# Refining a minibinder against a nucleoside diphosphate kinase regulator

The surface this binder covers on its target, a bacterial nucleoside diphosphate kinase regulator, is a patchwork of loops, strands and helical segments. Prolines, leucines and a tryptophan offer nonpolar surface, with several arginines close by. The binder, a 76-residue minibinder, meets it mainly through its second helix, its third strand and its C-terminal tail.

Target sequence: MFADHVPTLTDFDFRRLDALFDRIRRQVAPPPTLSVLERDLGRAVVVPPDQVPSTVVTMNSRAVVLDLDNQERRELTLVFPSSADIEAGRVSVLAPLGSALIGSREGSDISWRTPRGERRMRVERVVYQPEAAGRFDL

Starting binder: MTEFEKILEKLLKLFEKLKKEYPGLTIDLEKLEDGSVRITIKLGDEEQVHIAYNDEELIETNKAVKNYIYYTYGFK

Every structure and outcome described here is computed rather than measured. Each step makes one substitution in the parent, meaning the best design so far, and compares the two.

## Step 1: Y68->M

With Y68->M, predicted binding weakens sharply. In the parent, this tyrosine on the second helix rests against the target's P96, whereas the variant cannot be placed reliably on the target. Aromatic rings stack well on proline, and flexible methionine probably makes a poor stand-in.

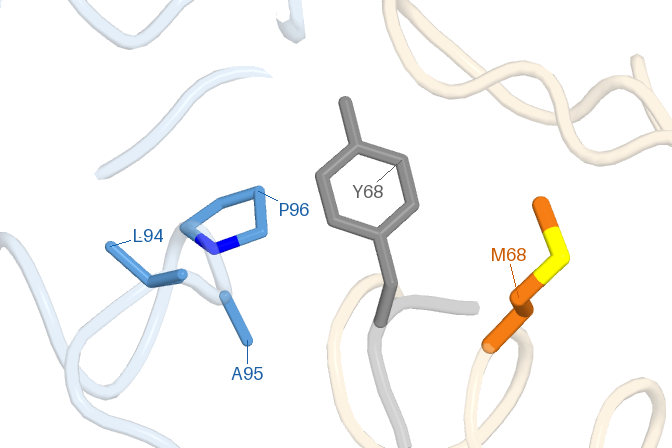
Y68->M beside the target's L94, A95 and P96, with the old side chain gray, the new one orange and target residues blue. The close-ups each come from a single predicted structure, whose polar contacts are dashed; only those that persist from model to model count as bonds in the text.

## Step 2: E60->P

The predicted consequence of E60->P is weaker binding. E60 only grazes the target's R23, yet the variant has no dependable binding mode. Proline lacks the amide hydrogen that helical hydrogen bonding needs, so it may disturb the second helix.

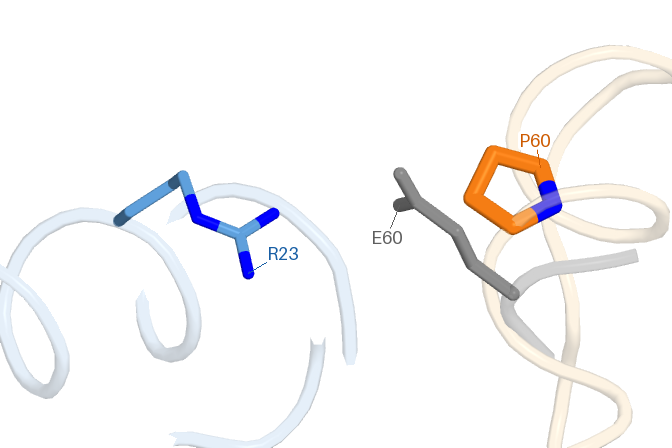
E60->P near the target's R23.

## Step 3: Y73->R

The Y73->R variant is expected to lose much of its affinity. Y73, late in the second helix, lies against the target's P115 and R116; with arginine there, the complex becomes uncertain. Trading a ring for a positive charge beside a target arginine is a plausible cause.

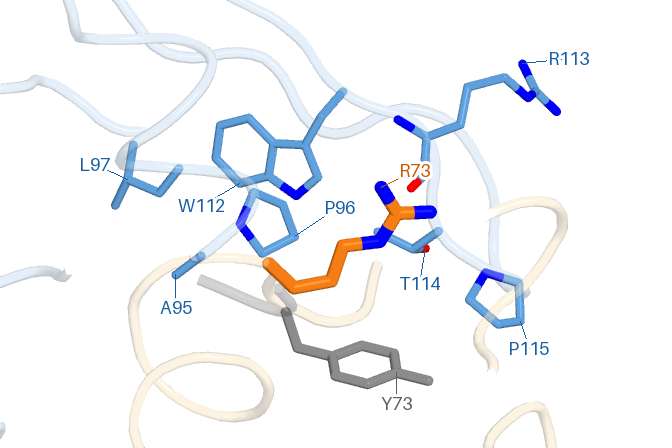
Y73->R laid onto the parent's pose, with target residues including W112, T114 and P115.

## Step 4: I51->E

In this model, I51->E leaves the binder no better or worse at binding. On the third strand, isoleucine touches the target's Q27 and glutamate touches V28 instead, while the binder's K66 gains contact with the target's I86. The position seems to tolerate charge, but the parent stays.

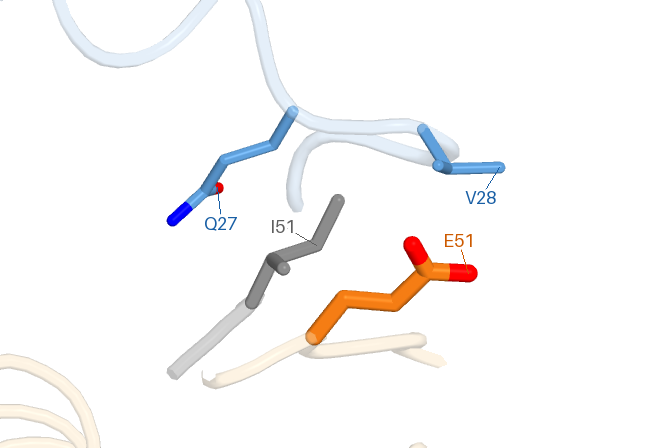
I51->E beside the target's Q27 and V28.

## Step 5: Y71->R

Compared with the parent, Y71->R is predicted to reduce affinity greatly. Y71, on the second helix, nestles against the target's L76, V91 and L97 and forms a backbone-to-backbone hydrogen bond with L97. The variant finds no convincing placement, probably because this hydrophobic patch offers a charged group little compensation for leaving water.

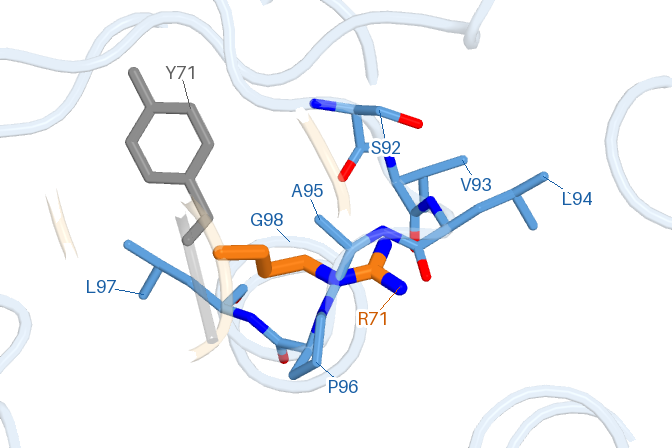
Y71->R laid onto the parent's pose, alongside the target segment from S92 to G98.

## Step 6: Y68->L

The modelled interaction suffers badly with Y68->L. Where tyrosine sits on the target's P96, leucine gives no trustworthy complex. After a similar result with methionine, this suggests that hydrophobicity alone is insufficient here.

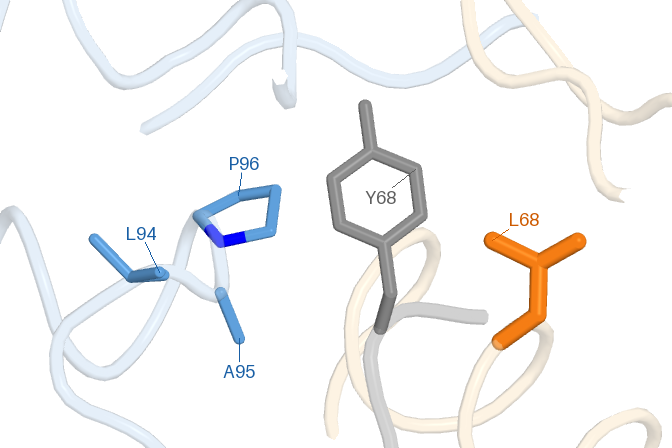
Y68->L beside the target's L94, A95 and P96.

## Step 7: P23->E

With P23->E, predicted binding improves greatly. The loop proline has no consistent target contact, while glutamate just reaches the target's R116. Elsewhere, the binder's V49 gains packing and a backbone-to-backbone hydrogen bond with the target's A29, and its K66 meets the target's I86.

Charge attraction or a freer loop may help the binder settle, though so light a touch hardly explains the size of the gain. This variant becomes the parent.

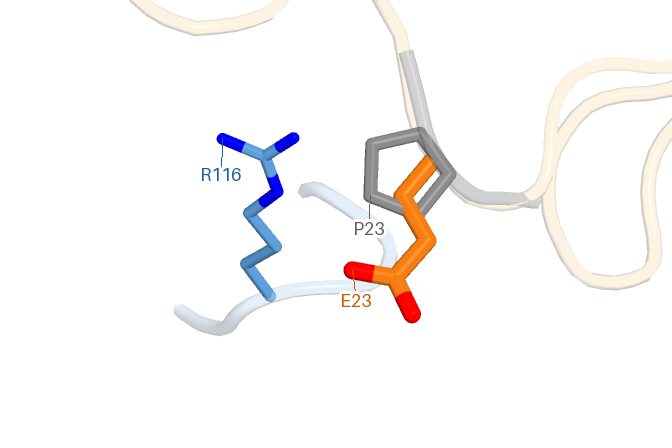
P23->E near the target's R116, with the old binder laid onto the new pose.

## Step 8: Q48->M

Q48->M has weaker binding as its predicted consequence. Both side chains lie on the target's P31 and P32 from the third strand, so the local contacts do not explain the drop. Farther away, the binder's Y73 and F75 lose the target's T114 and E72, respectively, hinting at a subtly altered fit.

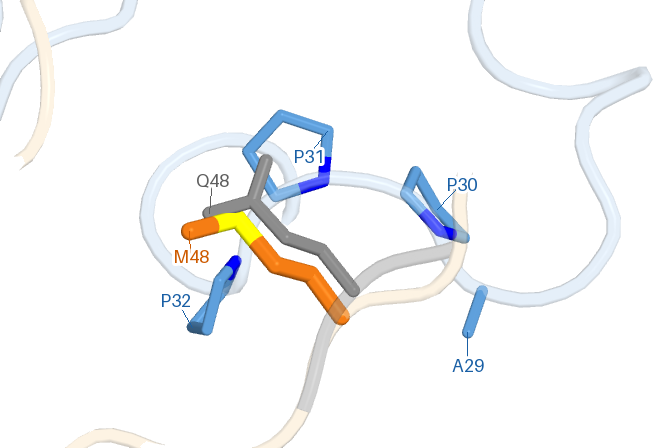
Q48->M beside the target's A29, P30, P31 and P32.

## Step 9: Y71->F

The Y71->F variant is expected to lose a great deal of affinity. Phenylalanine still packs against the target's L76, V91 and L97, but the backbone hydrogen bond to L97 disappears. The binder's Y68 also loses the target's P31 and L94, and K66 loses I86. Only a hydroxyl is removed, and it has no evident hydrogen-bond partner, so it may matter through its effect on how the helix sits.

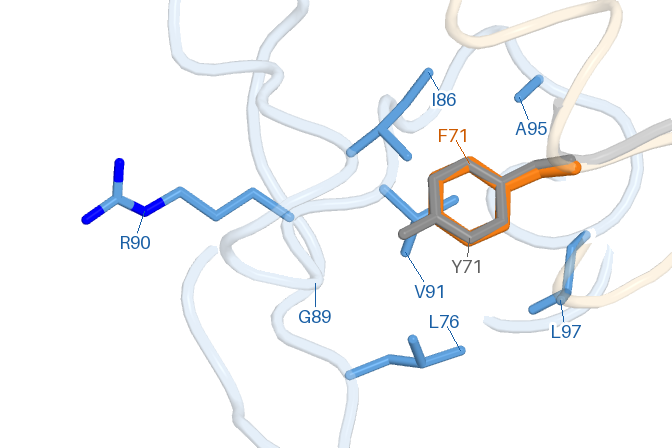
Y71->F among target residues including L76, I86, V91 and L97.

## Step 10: Y71->I

In this model, Y71->I appears to leave the binder far worse at binding. Isoleucine keeps contact with the target's L97 but exchanges L76 and V91 for P96 and W112, and its backbone bonds to W112 and R119. The binder shifts, making some new contacts while its third strand gives up those with the target's P31 and P32 and the bond to A29. A short, branched side chain apparently cannot preserve tyrosine's fit.

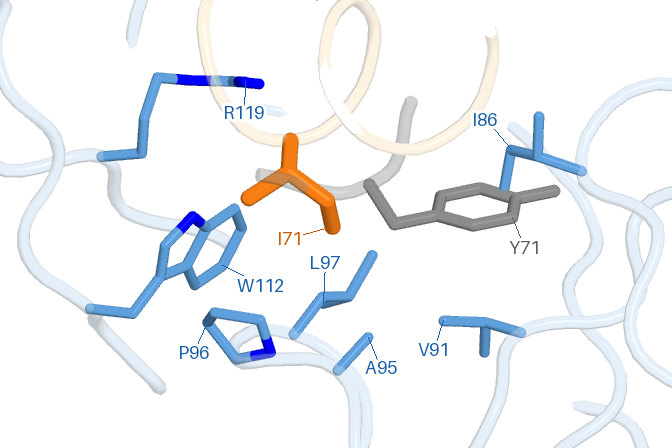
Y71->I among target residues including V91, P96, L97, W112 and R119.

## Step 11: Y68->S

Y68->S is predicted to cut affinity steeply relative to the parent. In the current parent, Y68 spans two stretches of the target, P31 to T33 and L94 to P96. Serine keeps a hydroxyl but is presumably too small to bridge them, and no reliable complex emerges.

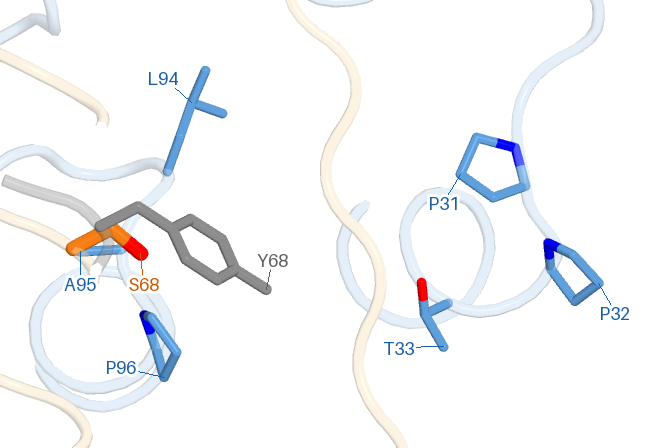
Y68->S with the target's P31 to T33 and L94 to P96.

## Step 12: T72->I

The predicted interaction between the target and the T72->I variant suffers heavily. T72, on the second helix, fits against the target's P96 and T114, with a backbone hydrogen bond to W112. The variant's placement is uncertain. Isoleucine is also branched, but its extra bulk or missing hydroxyl may be unsuitable here.

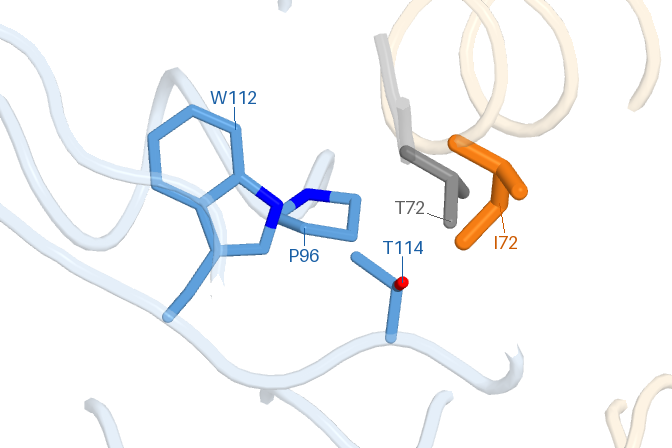
T72->I laid onto the parent's pose, beside the target's P96, W112 and T114.

## Step 13: E23->Q

With E23->Q, modelled binding weakens. The faint contact with the target's R116 vanishes, and the binder's Y68 loses the target's P32. Glutamine is close to glutamate in shape but neutral, which suggests that negative charge contributes to the gain over proline.

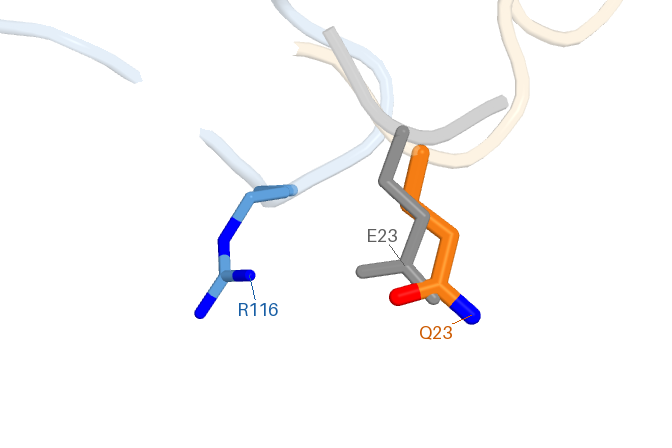
E23->Q near the target's R116.

## Step 14: Y68->E

The computed consequence of Y68->E is much weaker binding. Tyrosine's contacts with the target's P31 to T33 and L94 to P96 give way to an ill-defined complex. Like methionine, leucine and serine, glutamate lacks the broad ring that this largely nonpolar site seems to need.

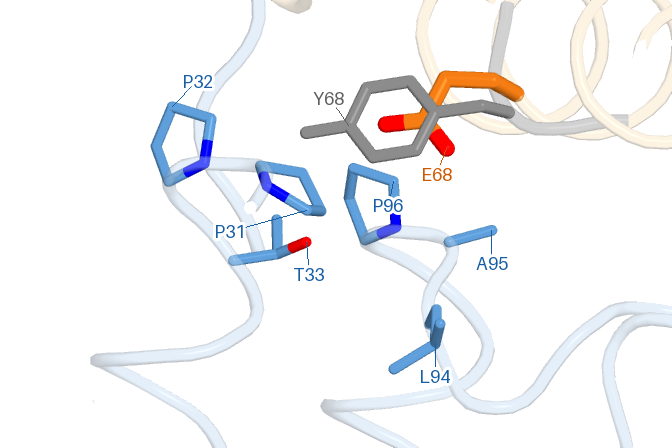
Y68->E with the target's P31 to T33 and L94 to P96.

## Step 15: E46->Y

The E46->Y variant is expected to have far less affinity. Glutamate, on the third strand, touches the target's P32, whereas tyrosine lies against P96 and W112. The binder's V49 loses its bond to the target's A29, and Y68 loses P31 and P32. The new ring seems to find its contacts at the expense of existing ones.

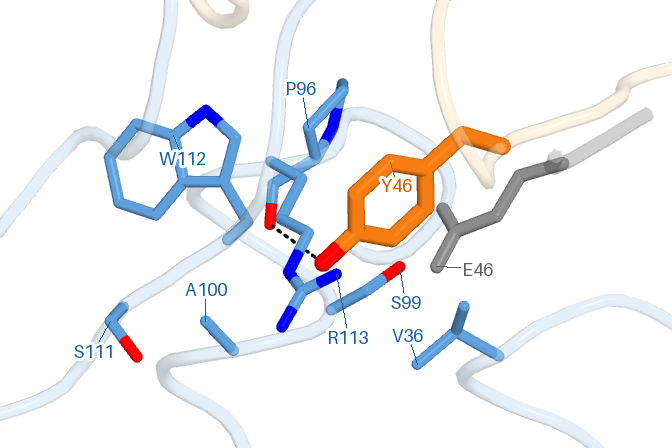
E46->Y with target residues including P96 and W112, the old binder laid onto the new pose.

## Step 16: Q48->F

In this model, Q48->F leaves the binder much worse at binding. Glutamine's packing on the target's P31 and P32 is lost, and phenylalanine finds no lasting partner. The binder's Y68 loses both prolines too, and K66 loses the target's I86. Together with methionine, this suggests that the position prefers its polar amide to a more hydrophobic group.

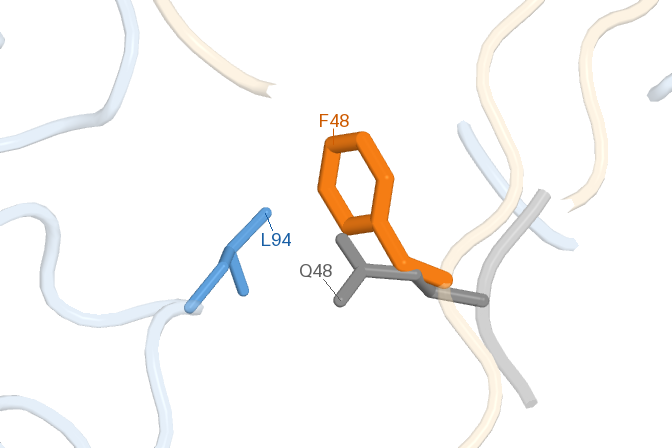
Q48->F near the target's L94, with the old binder laid onto the new pose.

## Step 17: K76->R

Compared with the parent, K76->R is predicted to preserve affinity. The binder's terminal lysine has no stable partner, while arginine forms a salt bridge with the target's E72. An ion pair on a mobile tail may be worth little in competition with water. The parent keeps its lysine.

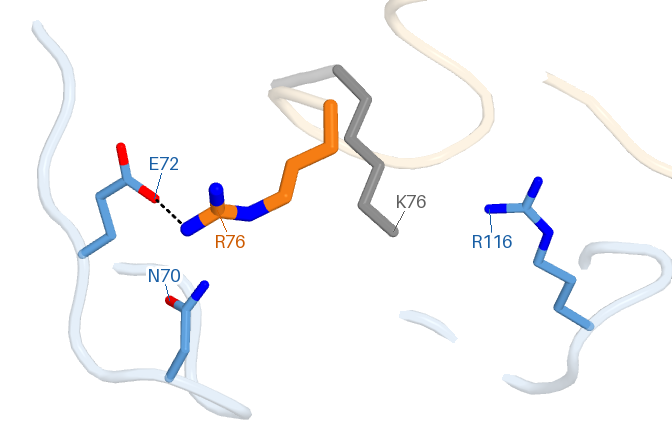
K76->R near the target's N70, E72 and R116.

## Step 18: L8->Y

The modelled interaction benefits from L8->Y. Neither residue makes sustained contact with the target from this position on the first helix. The binder's K66, Y68 and Y73 even lose the target's I86, P32 and T114, respectively, so contacts do not account for the gain. An effect on the binder's own fold is possible. The substitution joins P23->E in the parent.

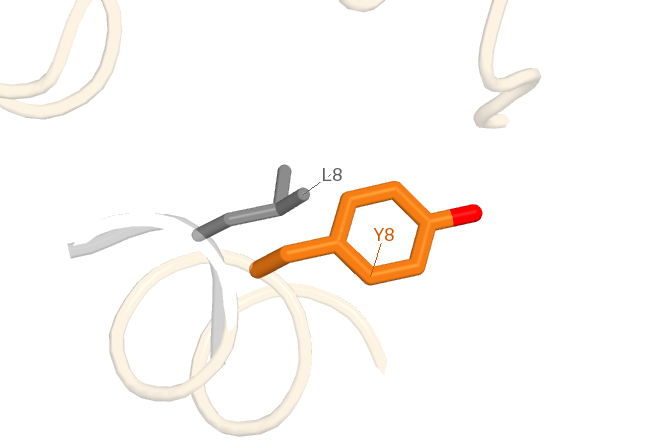
L8->Y, with no target residue close enough to be drawn.

## Step 19: G74->A

With G74->A, predicted binding improves. Glycine, just beyond the second helix, only brushes the target's R119 and M121. Alanine packs against W112, and its backbone hydrogen-bonds to R119. The binder's K76 gains a salt bridge with the target's D69, although it also nears the like-charged R119. The binder's V49 adds a backbone bond to the target's Q27, while F75 loses V65. The methyl group probably adds packing and steadies the tail, and the substitution is kept.

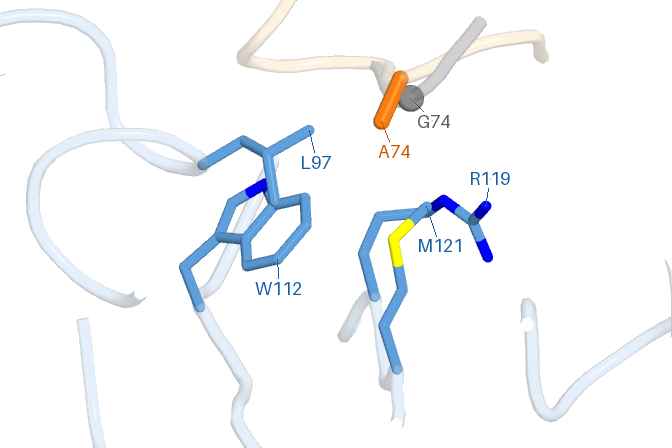
G74->A among the target's L97, W112, R119 and M121.

## The resulting design

The best design overall is L8->Y + P23->E + G74->A. It is predicted to bind far better than the starting binder, with a confidently modelled interface.

Final binder: MTEFEKIYEKLLKLFEKLKKEYEGLTIDLEKLEDGSVRITIKLGDEEQVHIAYNDEELIETNKAVKNYIYYTYAFK

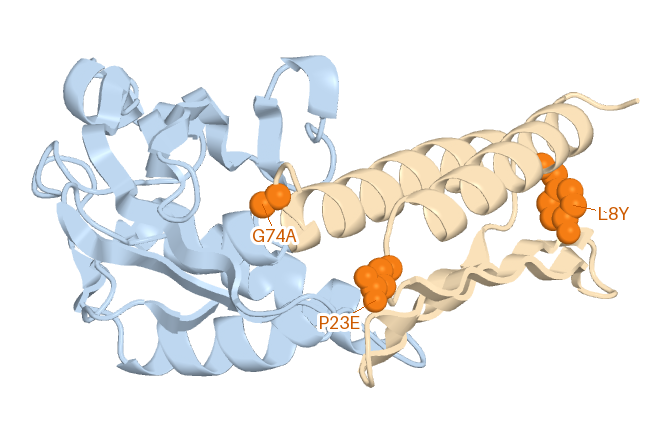
The final complex, with the target pale blue, the binder pale orange and the side chains that differ from the start as orange spheres.

## What this target wants from a binder

The predictions favor an aromatic core on the binder's second helix. Y68 spreads over the target's P31, T33 and L94 to P96, while Y71 covers L76, V91 and L97 and bonds to the L97 backbone. Every replacement tried at either position fares far worse, even phenylalanine at 71. Small, polar T72 suits the space by the target's P96 and T114, and Y73 suits P115 and R116. The binder's N67 hydrogen-bonds to the backbone of the target's R90 and S92, and F75 packs on R74, L76 and M121, though neither binder position is tested.

Around that core, the models favor polar E46 and Q48 beside the target's prolines, with V49 bonded backbone to backbone with the target's A29. They also favor glutamate at binder position 23, alanine at 74 and, for unclear reasons, tyrosine at 8. Positions 51 and 76 each tolerate the one substitution tried.

The predictions argue against charge at binder positions 68, 71 and 73, isoleucine at 72, proline within the second helix and more hydrophobic side chains at 46 or 48. They favor preserving the fit of the whole interface over adding an isolated contact.